# Mutations at the interface of an antibody Fv and a LexA family protein

The target was a LexA family protein from Bradyrhizobium: MSQKSGARFTEKQGHYLAFIYTYSHMFGRPPAEADMRRHFGVSPPSVHQMIVTLERNGLIRRRADTPRSIEILVRPENLPILSWLGIKPSKSL

The starting Fv, with heavy (HC) and light (LC) chains each numbered sequentially: VH: DVQLKQSGSSLVQPSQSLSVTCTVSGFSLSYSFIHWVRQSPGKGLEWLGVIFPSGLTYYNAAFISRLSITKDNSKSQVFFKMNSLQARDTAIYYCARTEITFGPGSGMEYWGQGTSVTVSS VL: DIQVTQTPSSLSASLGGKVTITCKTSQDISKYLAWYQHKPGKGPRLLIHYASTLAPGIPSRFSGSGSGRDYSFSISNLEPEDIATYYCLQQKGSPTFGGGTKLEIK

Folding the sequences together gives this model.
Amino acid sequence: MSQKSGARFTEKQGHYLAFIYTYSHMFGRPPAEADMRRHFGVSPPSVHQMIVTLERNGLIRRRADTPRSIEILVRPENLPILSWLGIKPSKSL
Amino acid sequence: DVQLKQSGSSLVQPSQSLSVTCTVSGFSLSYSFIHWVRQSPGKGLEWLGVIFPSGLTYYNAAFISRLSITKDNSKSQVFFKMNSLQARDTAIYYCARTEITFGPGSGMEYWGQGTSVTVSS
Amino acid sequence: DIQVTQTPSSLSASLGGKVTITCKTSQDISKYLAWYQHKPGKGPRLLIHYASTLAPGIPSRFSGSGSGRDYSFSISNLEPEDIATYYCLQQKGSPTFGGGTKLEIK
Repeated sequence: MSQKSGARFTEKQGHYLAFIYTYSHMFGRPPAEADMRRHFGVSPPSVHQMIVTLERNGLIRRRADTPRSIEILVRPENLPILSWLGIKPSKSL
Repeated sequence: DVQLKQSGSSLVQPSQSLSVTCTVSGFSLSYSFIHWVRQSPGKGLEWLGVIFPSGLTYYNAAFISRLSITKDNSKSQVFFKMNSLQARDTAIYYCARTEITFGPGSGMEYWGQGTSVTVSS
Repeated sequence: DIQVTQTPSSLSASLGGKVTITCKTSQDISKYLAWYQHKPGKGPRLLIHYASTLAPGIPSRFSGSGSGRDYSFSISNLEPEDIATYYCLQQKGSPTFGGGTKLEIK
């Protein structure tokens, strides 16, 4: 599957997907919305709107009102990992 | 051939800083998590922190105020710095790899040789 | 944070025998648990990951099992080179090592 045939996303959407993917692989569970707010330094409505957009575009799936239920629907080999940009975390683990 | 080579042993005076360089070969830091772990005589193994492929860092809460992990992907190097060392920080410090392509819970499969750090009294 | 209780803290066993070490966690960790062997002068060696899967090159006399909050590790047919300290590592959330088990062979 090529990057363009199965996964259409903006650069900003890609950063969210990269964060969700790498966080999930490191910690064995997806990030909560609060983790994304702290990581990206953005407001709760902005994170929520991005998650709704990712879900509507078929890039993730989640269960409503269930924290840490995000599943990425784009395979890792179709993500440009080297172009992912990180933001230092605001809290310890 | 996967390798993590660490800078050599250190004797550190109390309140000084420790710096350890982990130089990697046989894999890309852009696709690996690099952990730092120490082994002390009294506490066994302790996880200290991790740097993500993206460069994001997460630290053990007990150490977060005095740890800094950074990297230079082009030099294949990860840099560990810990400030304000005391006698209880005498330990062997390790870097270790988890590859991003393995699933969660895959462990740290490759380790550096360790850097022995003694904090003089 | 997830607490890890590893027991026993030390063991003495005979060559050719079998030992079992346990790790219990304060929360369900979905089998995200690894087992390590650590000998003086060397870095830790990954033996088992995902609770029960042998790492490459590890003999089948090492085994792991468990789920949820309860995990076990066993060594069968003990050999002199098995003298080491053994640790579990939970990896759901912030990674946490168990307290370790020193194995001696008498």

All structures, and all judgments of whether a mutation helped or harmed binding, came from computation rather than measurement.

## The loops around target residues 19 to 39

The first variant put tyrosine in place of HC Phe33 and arginine in place of LC Gly93. Predicted binding was weaker, so the starting design remained the template, the best design so far. HC Phe33 had rested against target Thr22, His25 and Met26, while LC Gly93 shared a backbone hydrogen bond with target Phe27. The variant could not be placed reliably, leaving the cause unclear.

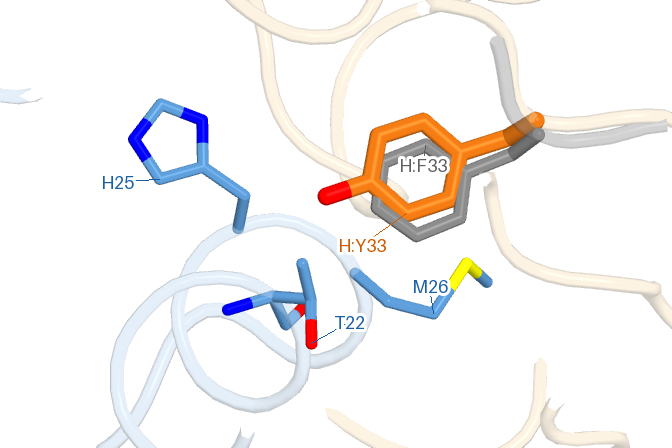
Tyrosine (orange) in place of HC Phe33 (gray), overlaid on the template's pose, with target Thr22, His25 and Met26 in blue. These views use one predicted model apiece and draw its polar contacts as dashes; the text goes by what most predictions agree on, which may be fewer bonds.

With tyrosine in place of HC Leu56 and leucine in place of LC Tyr32, the modelled interface improved, and this variant became the template. HC Tyr56 kept the leucine's contacts with target Phe19 and His39, traded Lys88 and Pro89 for Tyr23 and Arg38, and hydrogen-bonded to Asp35 and Arg38. A ring bearing a hydroxyl plausibly suited this partly aromatic, partly charged patch. LC Leu32 only grazed target Gly28, where the tyrosine had packed. The Fv also shifted, loosening HC Val50 from target Met26 and HC Ile100 from target Tyr21.

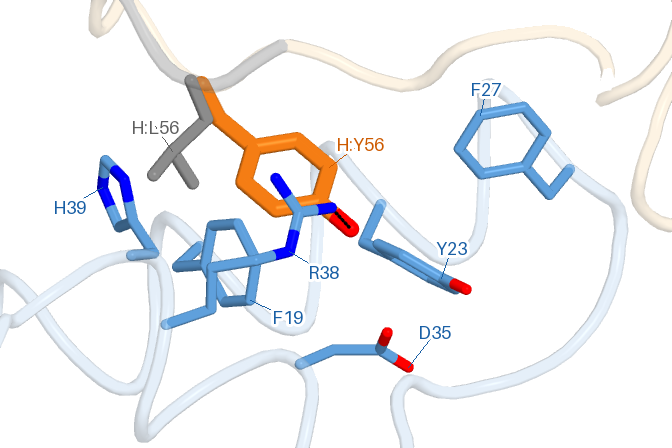
Tyrosine in place of HC Leu56, with the earlier binder overlaid on the new pose, near target Phe19, Tyr23, Asp35, Arg38 and His39.

Tryptophan in place of LC Leu32, with lysine in place of LC Gln91, was predicted to strengthen binding, and both were carried forward. LC Trp32 lay against target His25, Phe27 and Gly28, suggesting that its broad ring covered surface the leucine could not reach. LC Lys91, like the glutamine, hardly met the target. In CDR-H3, a backbone hydrogen bond from HC Phe102 to target His25 gave way to bonds from HC Thr101 and HC Gly103, with the threonine's backbone also reaching target Tyr21.

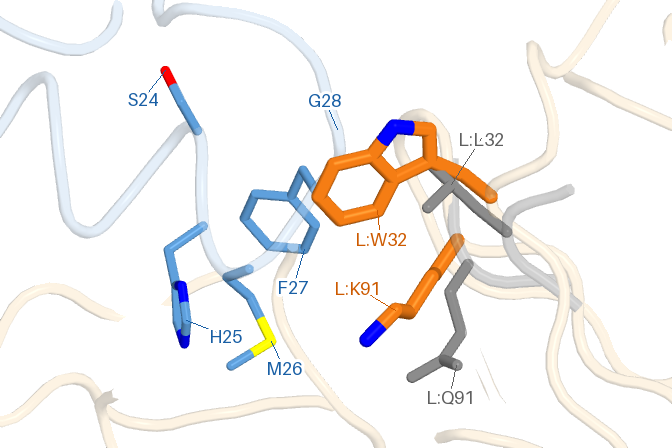
Tryptophan in place of LC Leu32 and lysine in place of LC Gln91, beside target Ser24 through Gly28.

## CDR-H3, CDR-H2 and their neighbours

The next variant had tryptophan in place of HC Thr98, tyrosine in place of HC Thr101 and valine in place of HC Gly103. By the model it was far less likely to bind, and it was dropped. HC Thr98 had made no stable contact, but the other two positions supplied backbone hydrogen bonds to target His25. Added bulk may have distorted the loop, although no dependable pose emerged to show this.

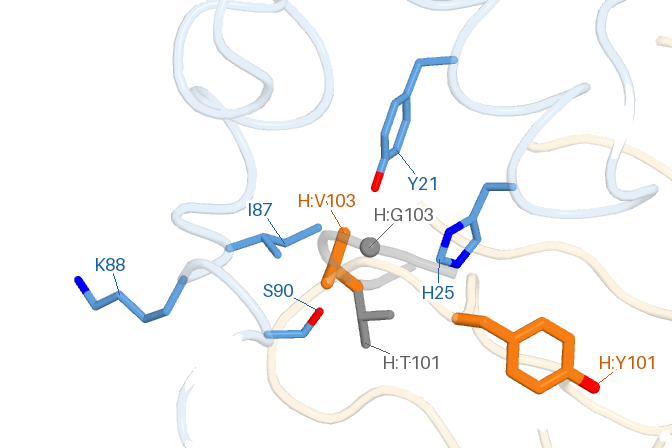
Valine in place of HC Gly103 and tyrosine in place of HC Thr101, overlaid on the template's pose near target Tyr21 and His25.

Asparagine in place of HC Val50 and glutamate in place of HC Tyr56 made predicted binding much weaker, and the template stood. HC Glu56 formed a salt bridge with target Arg38 and a hydrogen bond to His39, but gave up the packing against target Phe19 and Tyr23. HC Asn50 only skimmed target Met26 and Phe27. The charge pair apparently could not offset the loss of aromatic contact, the more polar residue at HC position 50, or both.

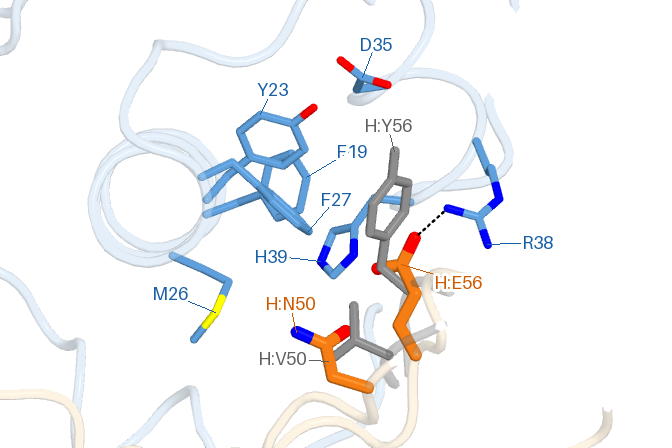
Glutamate in place of HC Tyr56 and asparagine in place of HC Val50, with target Phe19, Tyr23, Phe27, Arg38 and His39.

A variant combining leucine in place of HC Tyr56, phenylalanine in place of HC Tyr58 and tyrosine in place of LC Trp32 was expected to be a much weaker binder and was set aside. Its position on the target was uncertain. It removed two side chains with broad contacts, which may have mattered more than the hydroxyl lost from HC Tyr58, a neighbour of target Phe27.

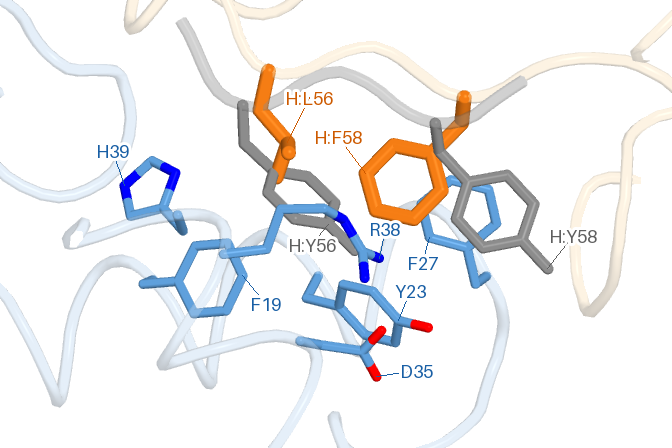
Leucine in place of HC Tyr56 and phenylalanine in place of HC Tyr58, near target Phe19, Tyr23, Phe27 and His39.

Leucine in place of HC Phe33, leucine in place of HC Tyr56 and asparagine in place of LC Gly93 were together predicted to weaken binding greatly, and were not kept. The mutations affected residues contacting target Met26, His39 and Phe27, respectively. Without a trustworthy pose, their effects could not be separated.

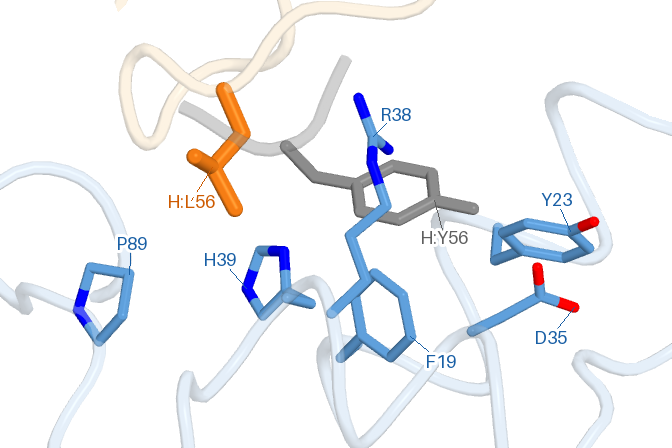
Leucine in place of HC Tyr56, with target Phe19, Tyr23, Asp35, Arg38, His39 and Pro89.

Predicted binding was also far weaker with lysine in place of both HC Pro53 and HC Ser106, leaving the template unchanged. The proline had no lasting target contact, the serine only brushed target His25, and the variant had no reliable placement, so contacts did not explain the result. Altered loop shape or added positive charge may have contributed.

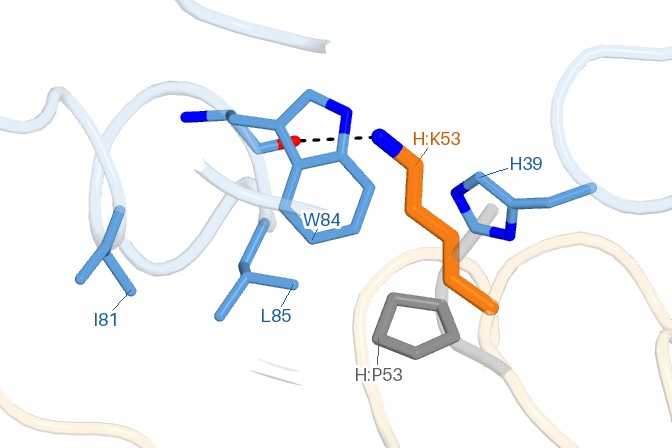
Lysine in place of HC Pro53, near target His39, Ile81, Trp84 and Leu85.

With leucine in place of HC Thr101 and tryptophan in place of LC Lys91, the Fv was much less likely to bind, by the model, and the pair was discarded. No convincing pose was found. The leucine may have disturbed the backbone bonds to target Tyr21 and His25, or the tryptophan may have crowded the region beside target Met26 to Gly28.

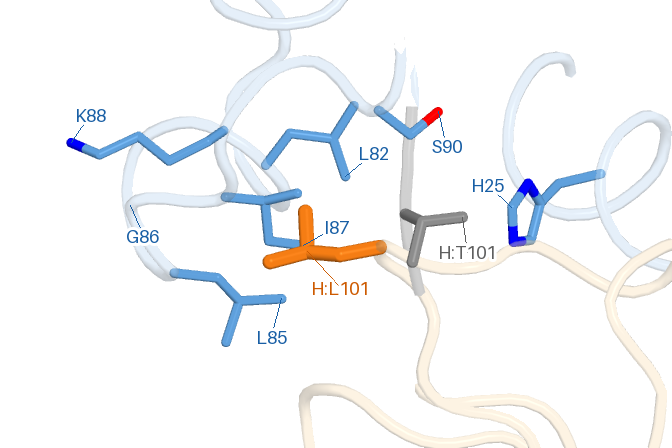
Leucine in place of HC Thr101, overlaid on the template's pose near target His25, Leu82, Leu85 and Ile87.

Isoleucine in place of HC Tyr56, glutamate in place of HC Phe102 and serine in place of LC Gly93 gave far weaker predicted binding and were not retained. HC Phe102 had packed along target Pro76, Glu77, Leu82 and Ile87 to Ser90. A glutamate would offer less nonpolar surface and might repel target Glu77, but the pose was unresolved and the other mutations could equally have been responsible.

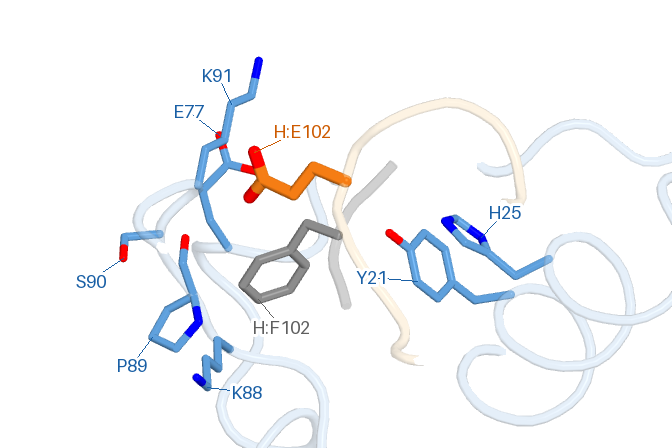
Glutamate in place of HC Phe102, with target Tyr21, His25, Glu77 and Lys88 through Lys91.

## CDR-H2 and CDR-L3 along the target helix and adjoining loop

Leucine in place of HC Phe33, phenylalanine in place of HC Ser54 and asparagine in place of LC Lys92 yielded a variant expected to be a stronger binder, which became the template. Where HC Ser54 had hydrogen-bonded to target His39, the phenylalanine nestled among target Ala18, Phe19, Thr22, His39 and Leu85, a largely nonpolar site that appeared to suit a ring. LC Asn92 hydrogen-bonded to target Arg29 through both backbone and side chain, whereas the lysine had scarcely reached the target.

HC Leu33 kept only the contact with target Met26, which HC Trp47 and HC Val50 now also touched. The backbone of HC Glu99 gained a bond to target His25, while HC Tyr56 no longer showed its bonds to target Asp35 and Arg38. No single mutation could be given the credit.

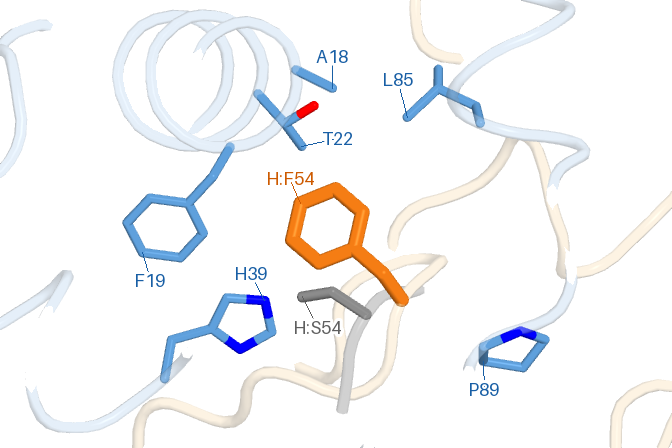
Phenylalanine in place of HC Ser54, among target Ala18, Phe19, Thr22, His39 and Leu85.

The modelled interface deteriorated with phenylalanine in place of HC Tyr56 and tyrosine in place of LC Ser94, and neither was adopted. HC Phe56 held target His39 but lost Phe19 and Tyr23, hinting that the hydroxyl had helped position the ring. LC Tyr94, like the serine, only brushed target Phe27. Despite some new contacts elsewhere, HC Ile100, HC Thr101 and HC Gly103 all lost interactions with target His25.

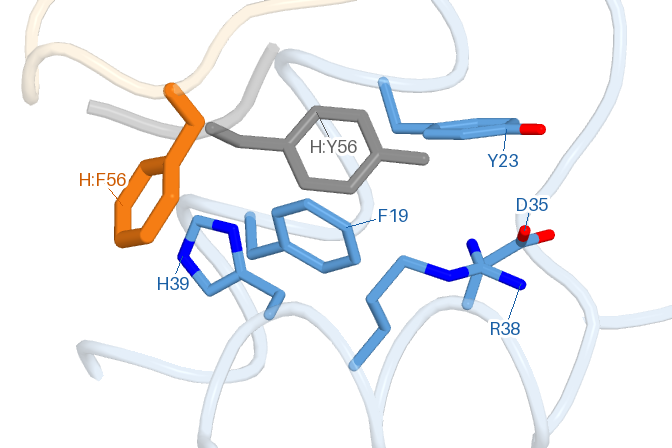
Phenylalanine in place of HC Tyr56, beside target Phe19, Tyr23, Asp35, Arg38 and His39.

Tyrosine in place of HC Glu99, leucine in place of LC Gly93 and tyrosine in place of LC Ser94 were predicted to weaken binding sharply, so the template was kept. The backbone bonds from HC position 99 to target His25 and from LC position 93 to target Phe27 survived, and the leucine added packing on Phe27. LC Tyr94 remained peripheral. LC Asn92 exchanged its backbone bond to target Arg29 for packing, a modest change that did not fully explain so large a decline.

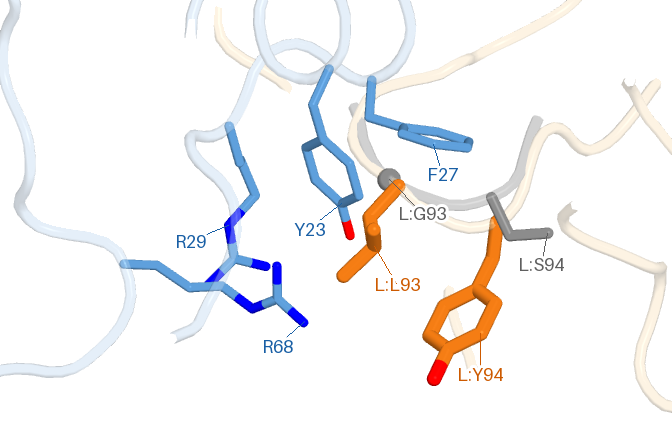
Leucine in place of LC Gly93 and tyrosine in place of LC Ser94, near target Tyr23, Phe27, Arg29 and Arg68.

A variant with proline in place of HC Tyr31 and tryptophan in place of HC Phe52 was far less likely to bind, by the model, and went no further. HC Pro31 retained target Leu85 but lost Leu82. HC Trp52 gained target Phe19 and His39 at the cost of Phe27, while HC Phe54 lost target Phe19 and Thr22. The larger ring may have competed with its neighbour for the same surface.

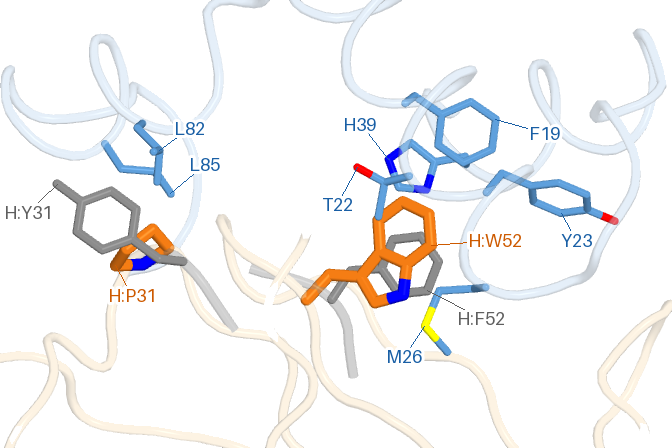
Tryptophan in place of HC Phe52 and proline in place of HC Tyr31, with target Phe19, Thr22, Met26, His39, Leu82 and Leu85.

Leucine in place of both HC Phe52 and HC Phe54, with threonine in place of HC Tyr56, left predicted binding much weaker, and the variant was rejected. The original rings had covered the target helix from Ala18 to Phe27, along with His39. Smaller side chains probably could not fill that space, though no reliable pose was available to confirm it.

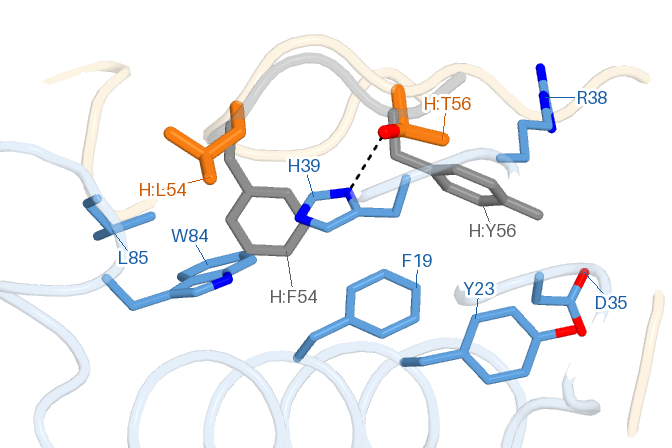
Leucine in place of HC Phe54 and threonine in place of HC Tyr56, near target Phe19, Tyr23, His39, Trp84 and Leu85.

With leucine in place of both HC Phe54 and HC Ile100, the modelled interface deteriorated severely, and the template again stood. HC Leu54 lost the ring's contacts and merely grazed target Trp84, suggesting that hydrophobicity alone was insufficient there. HC Leu100 kept target His25 but moved from Tyr21 to Thr22. Backbone bonds from HC Gly103 and HC Gly105 to target His25, and from LC Asn92 to target Arg29, also disappeared.

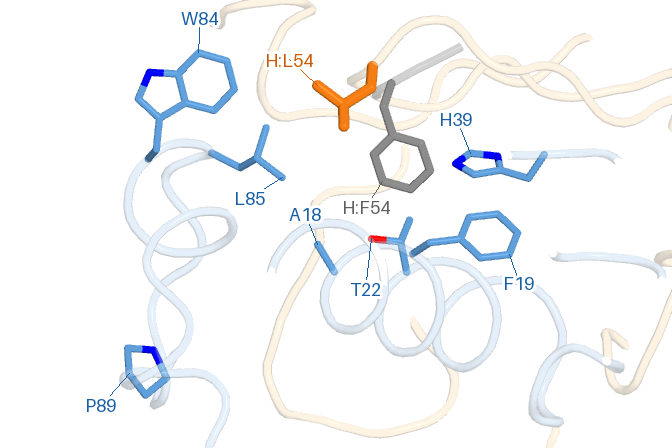
Leucine in place of HC Phe54, with target Ala18, Phe19, Thr22, His39, Trp84 and Leu85.

Leucine in place of HC Tyr56 and arginine in place of LC Asn92 produced what was expected to be a much weaker binder, and were not carried forward. HC Leu56 touched target Phe19 and His39 but not Tyr23. LC Arg92 lay against target Arg29 without the asparagine's hydrogen bonds, a pairing of like charges that was probably unfavourable. HC Gly103 and HC Gly105 again lost their bonds to target His25.

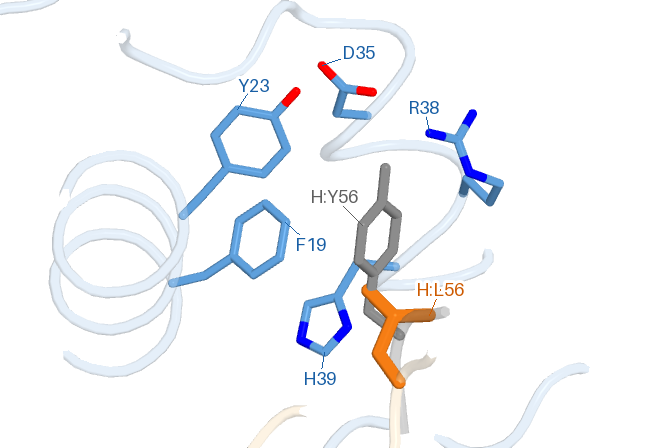
Leucine in place of HC Tyr56, beside target Phe19, Tyr23, Asp35, Arg38 and His39.

## The whole interface

The best design carried HC Leu33, Phe54 and Tyr56 with LC Trp32, Lys91 and Asn92. Its predicted binding was far stronger than that of the starting Fv, and its interface was modelled with confidence.

Its sequences were: VH: DVQLKQSGSSLVQPSQSLSVTCTVSGFSLSYSLIHWVRQSPGKGLEWLGVIFPFGYTYYNAAFISRLSITKDNSKSQVFFKMNSLQARDTAIYYCARTEITFGPGSGMEYWGQGTSVTVSS VL: DIQVTQTPSSLSASLGGKVTITCKTSQDISKWLAWYQHKPGKGPRLLIHYASTLAPGIPSRFSGSGSGRDYSFSISNLEPEDIATYYCLQKNGSPTFGGGTKLEIK

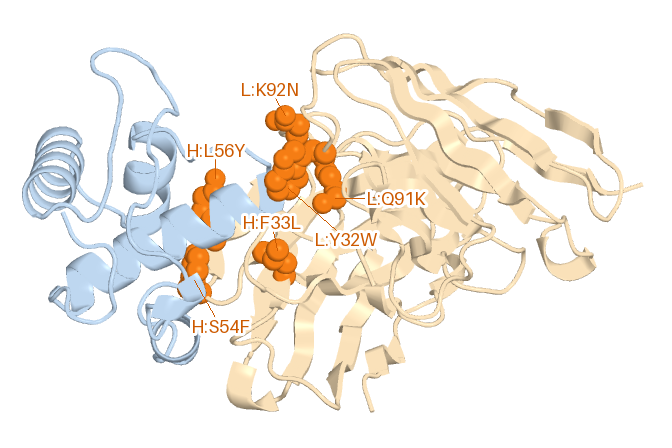
The final complex, with the target in pale blue, the binder in pale orange and side chains that differ from the start as orange spheres.

The predictions favoured aromatic CDR-H2 side chains against the target surface around Phe19, Tyr23 and His39: phenylalanine at HC positions 52 and 54, and tyrosine at 56. They also favoured a largely nonpolar surround for target Met26, tryptophan at LC position 32 over target His25, Phe27 and Gly28, and a neutral hydrogen-bonding asparagine at LC position 92 opposite target Arg29. CDR-H3 held target His25 mainly through its backbone, which argued for preserving HC Ile100, HC Thr101 and the loop's glycines.

The changes to avoid, by the model, were replacing HC Tyr56 or LC Gly93, shrinking HC Phe54, resizing HC Phe52, adding bulk to CDR-H3 and setting arginine against target Arg29. Because every variant carried several mutations, these preferences were inferred from combinations, and none was established for a position alone.